Researcher: Which surface of the target does this minibinder cover?

Modeller: A largely helical patch, with adjoining loops, toward the C-terminus of a bacterial IS3 family transposase sequence. Every structure and binding effect discussed here is inferred by computation, not measured.

Researcher: The target sequence is MKAKYKNHQIETNEKRIKNHLNRAFNREQPMETLVSDLTYVKVGGTWHYICLFIDLFNREIVGYSAGKNKDANLVSKAISRINHNLEQIKLFHTDRDKEFDNHLIDEVLETFKIKRSLSTKGCPYDNAVAEATMKAMKTEFVKQMQFENLEQLETELFDYVNWYNNFRPHSSLQYLTPVAFKNIHMKTV

The starting binder is MTLEELEEILERSKKKPGVRYIITVEDEDGNIIELPQIPGDYGAAGADSLFLEGVNVLEVREVEQ

Backbone model:
Amino acid sequence: MKAKYKNHQIETNEKRIKNHLNRAFNREQPMETLVSDLTYVKVGGTWHYICLFIDLFNREIVGYSAGKNKDANLVSKAISRINHNLEQIKLFHTDRDKEFDNHLIDEVLETFKIKRSLSTKGCPYDNAVAEATMKAMKTEFVKQMQFENLEQLETELFDYVNWYNNFRPHSSLQYLTPVAFKNIHMKTV
Amino acid sequence: MTLEELEEILERSKKKPGVRYIITVEDEDGNIIELPQIPGDYGAAGADSLFLEGVNVLEVREVEQ
Repeated sequence: MKAKYKNHQIETNEKRIKNHLNRAFNREQPMETLVSDLTYVKVGGTWHYICLFIDLFNREIVGYSAGKNKDANLVSKAISRINHNLEQIKLFHTDRDKEFDNHLIDEVLETFKIKRSLSTKGCPYDNAVAEATMKAMKTEFVKQMQFENLEQLETELFDYVNWYNNFRPHSSLQYLTPVAFKNIHMKTV
Repeated sequence: MTLEELEEILERSKKKPGVRYIITVEDEDGNIIELPQIPGDYGAAGADSLFLEGVNVLEVREVEQ
């Protein structure tokens, strides 16, 4: 008897929406929908912040930043690190809007015709992916290290993101890494 | 936790360039899955990540490149 995703019963139901939601899933491409969120980290006895941009297609961390302030500059820095074609982005989803209220961000969204979405309480699937990513980051990185200064935090965060994208297996991605999952699915057109 | 178990955890946490790790898991149906090799530059962190996800990790095996 073949296995069922027992741990996916919350994220998927037994009445597989495969035929109809497969068409919804088939519309998503790498970089099509990004979710961003912020978390905090203690550095030298003071709180600092991490901003992540997550590709919902493969759970890849495509942009990231760290800084002393929870502000628009933190978000702008994370966007500046996205090395993918921004023209592919159709939807930019966030839970918190104030840090994203920034002229540079508005200009990027307008230039690339990206729709902005605020977190809605009725979008649990997208929230679940962002929450799982932040949980992994907090547990595997934030809680596992002590940071003395921002330069160290930046260096360690770079290494963690490289690990996360290229070497971290994900049970939700059939035990593939984010990059491997993307590469396999891009070849099946 | 025994002293042997603690020592085993500490050894797996060490970074070992020039080796790779093979992680074997059991899914919910009892299928045994051997994952692609993970470089030792990150130690056995993949096993820890899968443990965090609630995956039944059966074996972590070190191999030379």

How do we tell their residues apart?

Modeller: Mutations are always in the 65-residue binder, and residues numbered above 100 are the target's. Each candidate is compared with the baseline, the best design so far.

Researcher: What does S49→E in helix 2 do?

Modeller: It is predicted to bind worse, so S49 stays. Neither version settles into a reliable pose, so contacts cannot explain why.

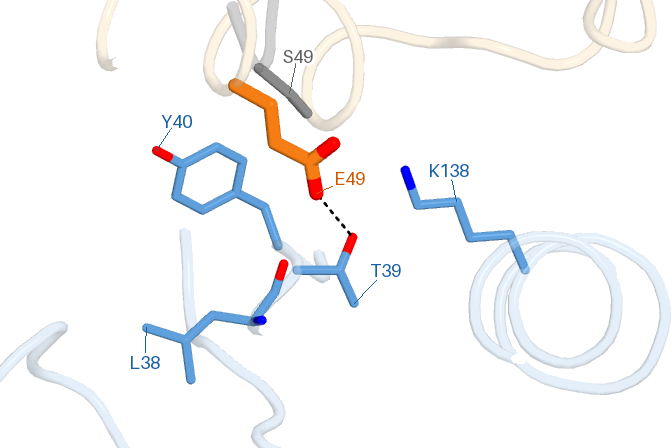
S49→E near target L38, T39, Y40 and K138, with the old binder overlaid on the new pose, the old side chain gray, the new orange and target residues blue. Only one of the repeated predictions is pictured each time, with dashes for its possible hydrogen bonds; the text counts only contacts that most of the models share.

Researcher: And G46→L, in the same helix?

Modeller: Predicted binding is greatly improved, making this the baseline. The glycine version has no dependable placement, whereas leucine nestles against W163, R168 and P169. It probably supplies a hydrophobic anchor and may also steady the helix.

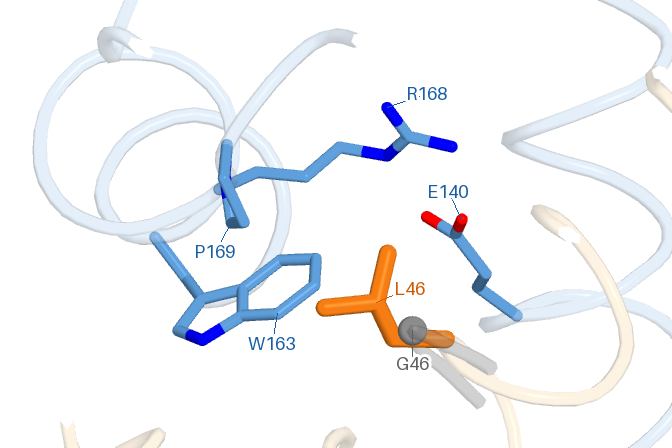
G46→L, overlaid, with target E140, W163, R168 and P169.

Researcher: What about nearby D48→L?

Modeller: Predicted affinity is higher, and the mutation is kept. Aspartate only grazes T139, while leucine rests against it, plausibly suiting threonine's methyl group. Binder K14 also gains a hydrogen bond to Q144, while E53 loses one to S171.

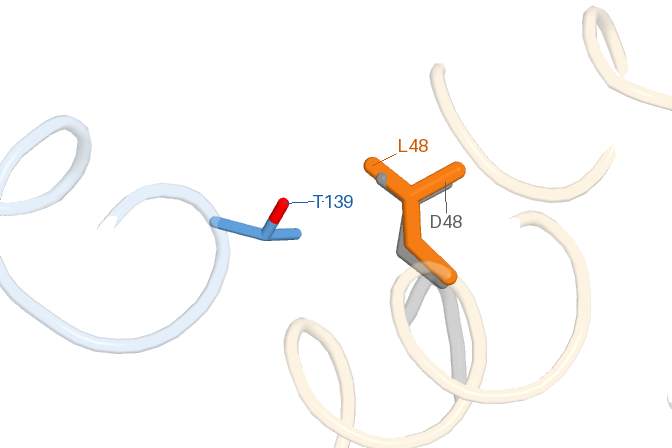
D48→L beside target T139.

Researcher: Suppose I38→P and D41→K in the loop accompany L52→E in helix 2?

Modeller: That candidate is predicted to bind better and becomes the baseline. Position 38 shifts from W163 and P169 to F167, previously unengaged position 41 forms a salt bridge with E156, and position 52 turns a faint T139 contact into a hydrogen bond. Binder P39 loses its contacts with W163 and F167, but Q37 now hydrogen-bonds to W163 and the F167 backbone. No single mutation can take the credit.

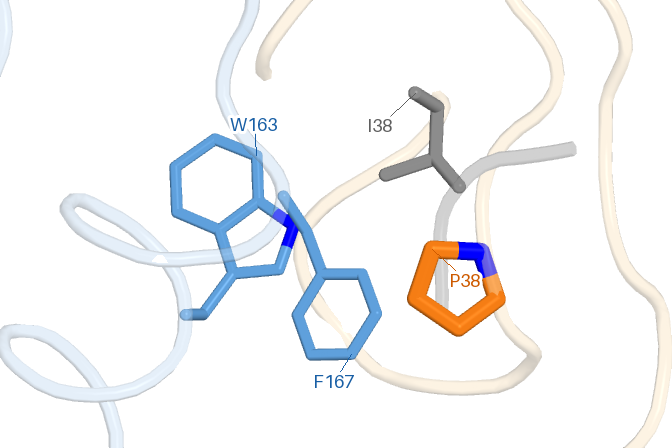
I38→P, overlaid, with target W163 and F167.

Researcher: How does L35→I in strand 2 fare?

Modeller: Predicted binding is essentially unchanged, so leucine remains. Both isomers lie against P169 and Y175, which apparently tolerate either branching pattern.

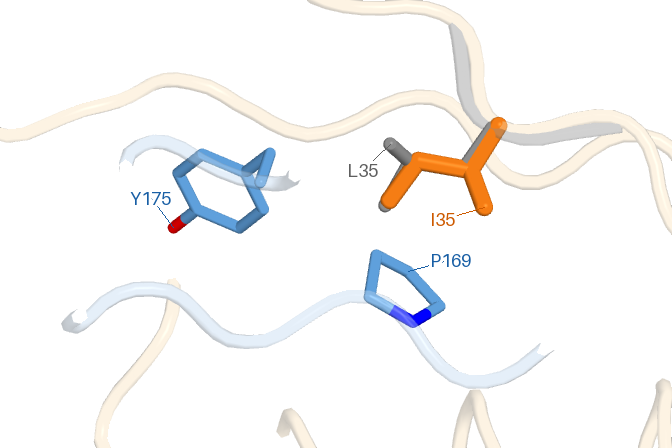
L35→I with target P169 and Y175.

Researcher: And D27→L in strand 1?

Modeller: It is predicted to be neutral and is not kept. Leucine meets Y175 more fully than aspartate does, but that contact seems to add little.

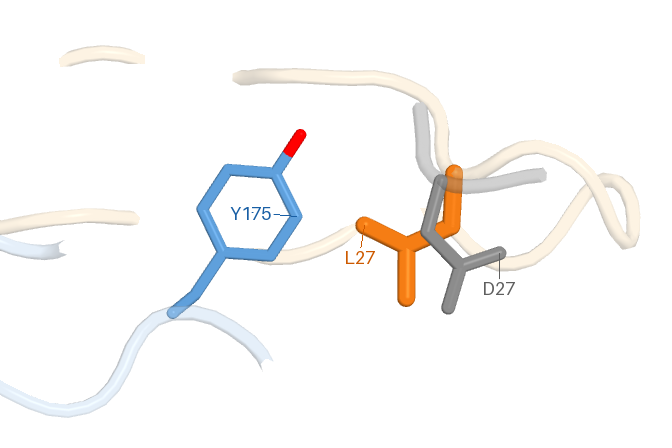
D27→L beside target Y175.

Researcher: What of E26→L in strand 1, with S49→K and E53→D in helix 2?

Modeller: Predicted affinity is about the same, and the baseline stands. Position 26 makes no lasting contact either way. Lysine gives up serine's hydrogen bonds to E140 and R168 but reaches K135 and A136, while the shorter aspartate loses the R168 salt bridge. Added packing, including binder K41 against M145, may offset those losses.

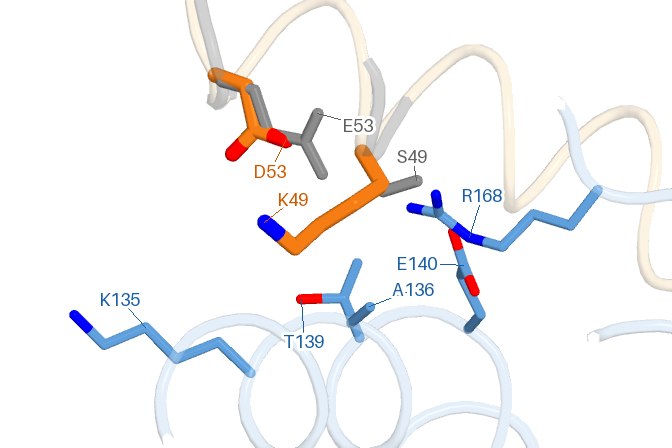
S49→K and E53→D, overlaid, with target K135, A136, T139, E140 and R168.

Researcher: And S49→R alone?

Modeller: This is predicted to be neutral, so serine stays. Arginine also trades the hydrogen bonds for contact with K135 and A136, and binder K41 and Y42 meet M145. Its positive charge sits near R168, possibly cancelling some benefit.

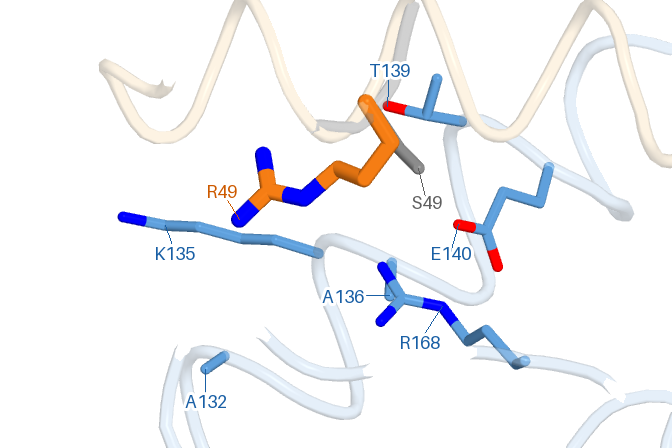
S49→R with target K135, A136, T139, E140 and R168.

Researcher: What happens with P17→E and Q37→E in loops, plus P36→E in strand 2?

Modeller: Predicted binding is reduced, and the candidate is dropped. Positions 17 and 36 have no stable target partner before or after. E37 retains the W163 hydrogen bond but loses the one to the F167 backbone, perhaps because glutamate lacks glutamine's donor group. Removing two prolines could also loosen the binder.

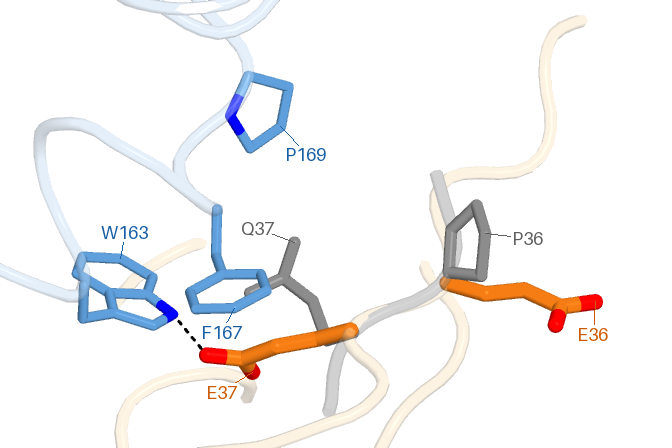
Q37→E and P36→E with target W163, F167 and P169.

Researcher: How about L48→T in helix 2?

Modeller: Predicted affinity hardly moves, and leucine is retained. Threonine also sits against T139, suggesting that a large hydrophobic side chain is unnecessary here.

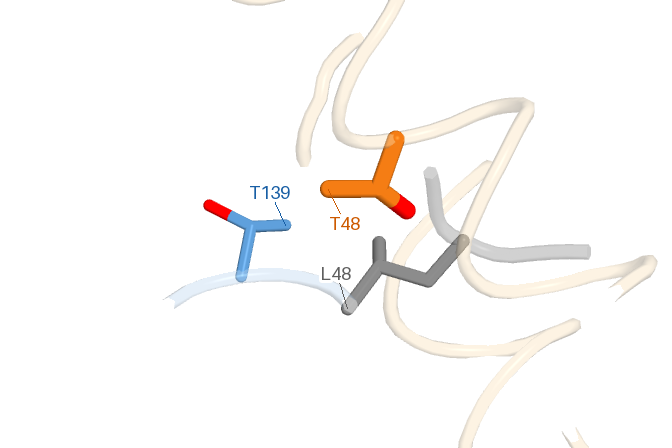
L48→T beside target T139.

Researcher: And L10→T in helix 1, together with Q37→M and S49→L?

Modeller: The combination is predicted to bind far worse and is set aside. T10 only brushes Q144, where leucine makes firm contact. M37 and L49 touch the target, but their nonpolar side chains cannot make the old hydrogen bonds. Binder K14 also loses its bond to Q144, and L48 and E52 lose their hold on T139, so the cause may be distributed.

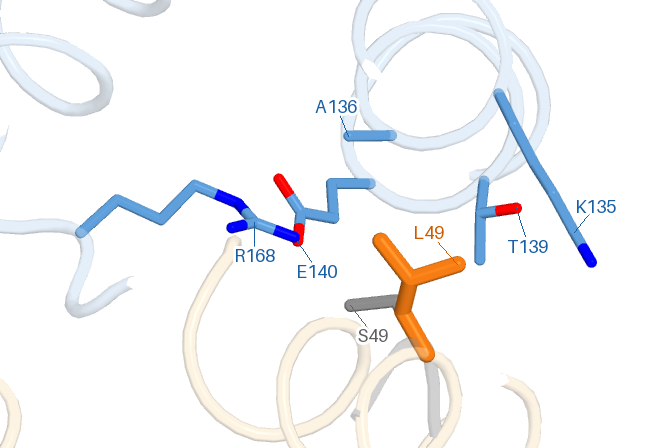
S49→L, overlaid, with target K135, A136, T139, E140 and R168.

Researcher: What does I33→Y in strand 2 do?

Modeller: It leaves predicted binding about level, so isoleucine stays. Either residue leans on Y175, and the aromatic ring brings no evident advantage.

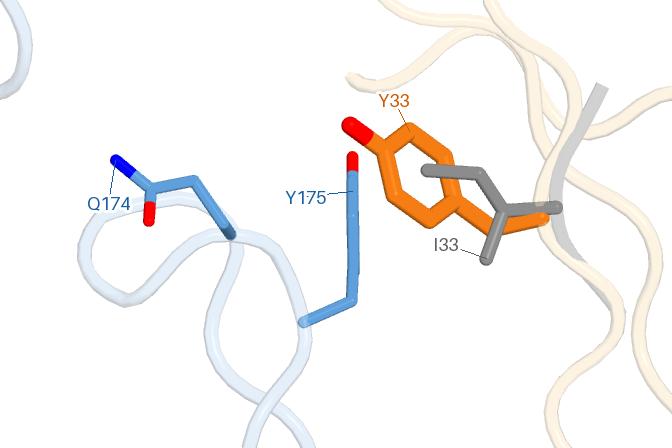
I33→Y, overlaid, with target Q174 and Y175.

Researcher: And P38→V in the loop?

Modeller: It is predicted to be deleterious, so proline remains. Valine abandons F167 and merely skims W163, while binder Q37 loses both hydrogen bonds. Proline's rigidity probably helps position its neighbour, and new contacts, including a salt bridge from binder K41 to D159, do not compensate.

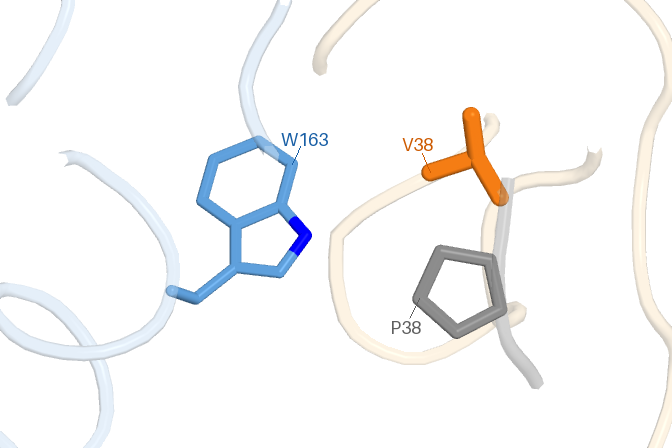
P38→V, overlaid, with target W163.

Researcher: What about T2→K near the N-terminus, G43→M in helix 2 and L58→I in strand 3?

Modeller: Predicted affinity is lower, and none is kept. The original residues make no persistent target contact, and among the replacements only M43 reaches it, lightly touching W163. Binder Q37 again loses its hydrogen bonds. Bulk at position 43 may disturb the loop, though that mutation is not isolated.

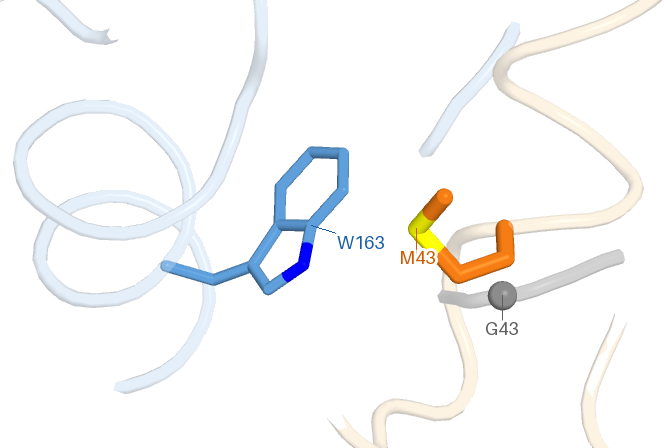
G43→M beside target W163.

Researcher: And G43→M with Q37→S and, in strand 1, T24→E?

Modeller: This candidate is predicted to bind worse, leaving the baseline in place. Position 24 stays disengaged, M43 grazes W163, and serine seems too short for glutamine's hydrogen bonds. New bonds from binder Y42 to the Y160 backbone and E53 to S171 appear insufficient.

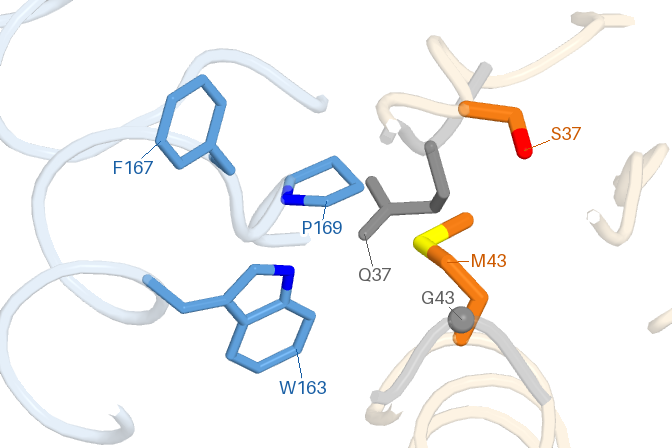
Q37→S and G43→M with target W163, F167 and P169.

Researcher: How do L35→Y, Q37→M and E52→T do together?

Modeller: Predicted binding is sharply reduced, so they are discarded. Y35 keeps P169 but loses Y175, M37 lies against W163 without glutamine's hydrogen bonds, and T52 exchanges the T139 bond for a glancing contact with K135. Any of these losses may contribute.

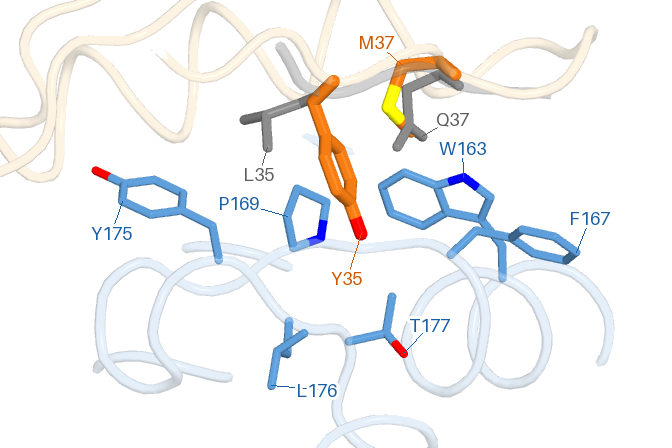
L35→Y and Q37→M with target W163, F167, P169 and Y175.

Researcher: And L46→M in helix 2?

Modeller: The swap is predicted to be neutral, and leucine stays. Methionine fits against the same W163, R168 and P169, consistent with a site that accepts either hydrophobic chain.

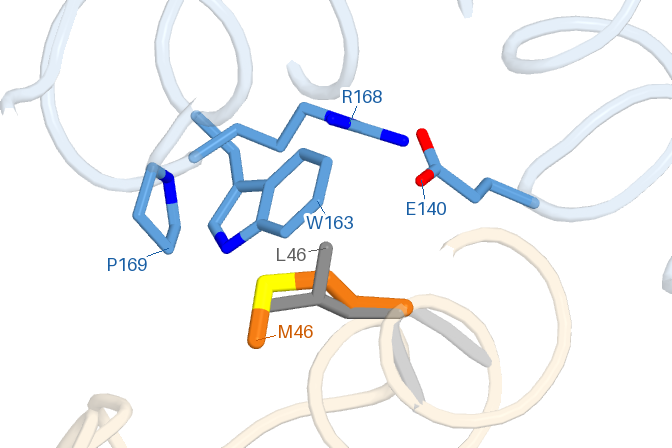
L46→M, overlaid, with target E140, W163, R168 and P169.

Researcher: Which design ranks best overall?

Modeller: The one carrying I38→P, D41→K, G46→L, D48→L and L52→E, which has a confidently modelled interface and is predicted to bind far better than the start. Its sequence is MTLEELEEILERSKKKPGVRYIITVEDEDGNIIELPQPPGKYGAALALSLFEEGVNVLEVREVEQ

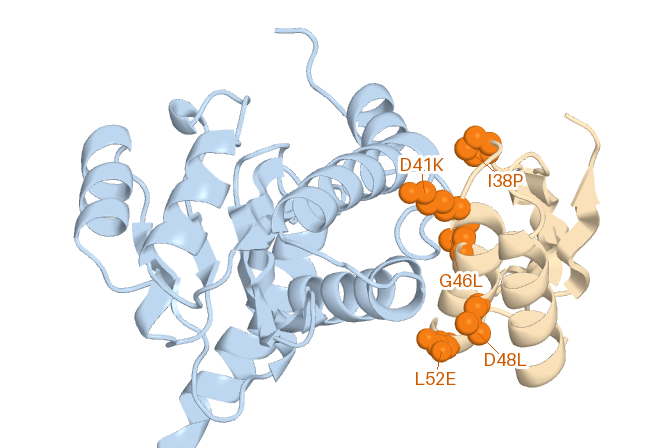
The final complex, with the target pale blue, the binder pale orange and side chains that differ from the start as orange spheres.

Researcher: What does this target want from a binder?

Modeller: The predictions favor leucine or methionine at binder position 46, against W163, R168 and P169, and leucine or threonine over aspartate at 48, against T139. In the loop they favor P38 against F167, with Q37 hydrogen-bonding to W163 and the F167 backbone.

Around that core, nonpolar binder V25, I33 and L35 cover Y175, Y42 lies against D159, Y160 and W163, and L10 and K14 hold Q144. Polar links join K41 to E156, E52 to T139, and S49 and E53 to R168, though their individual worth is uncertain and position 49 also tolerates long basic side chains.

The main thing to avoid is replacing Q37 or disturbing its surroundings. Every candidate that loses either of its hydrogen bonds has lower predicted affinity, although Q37 is never mutated alone. Extra bulk toward Y175 brings no predicted gain.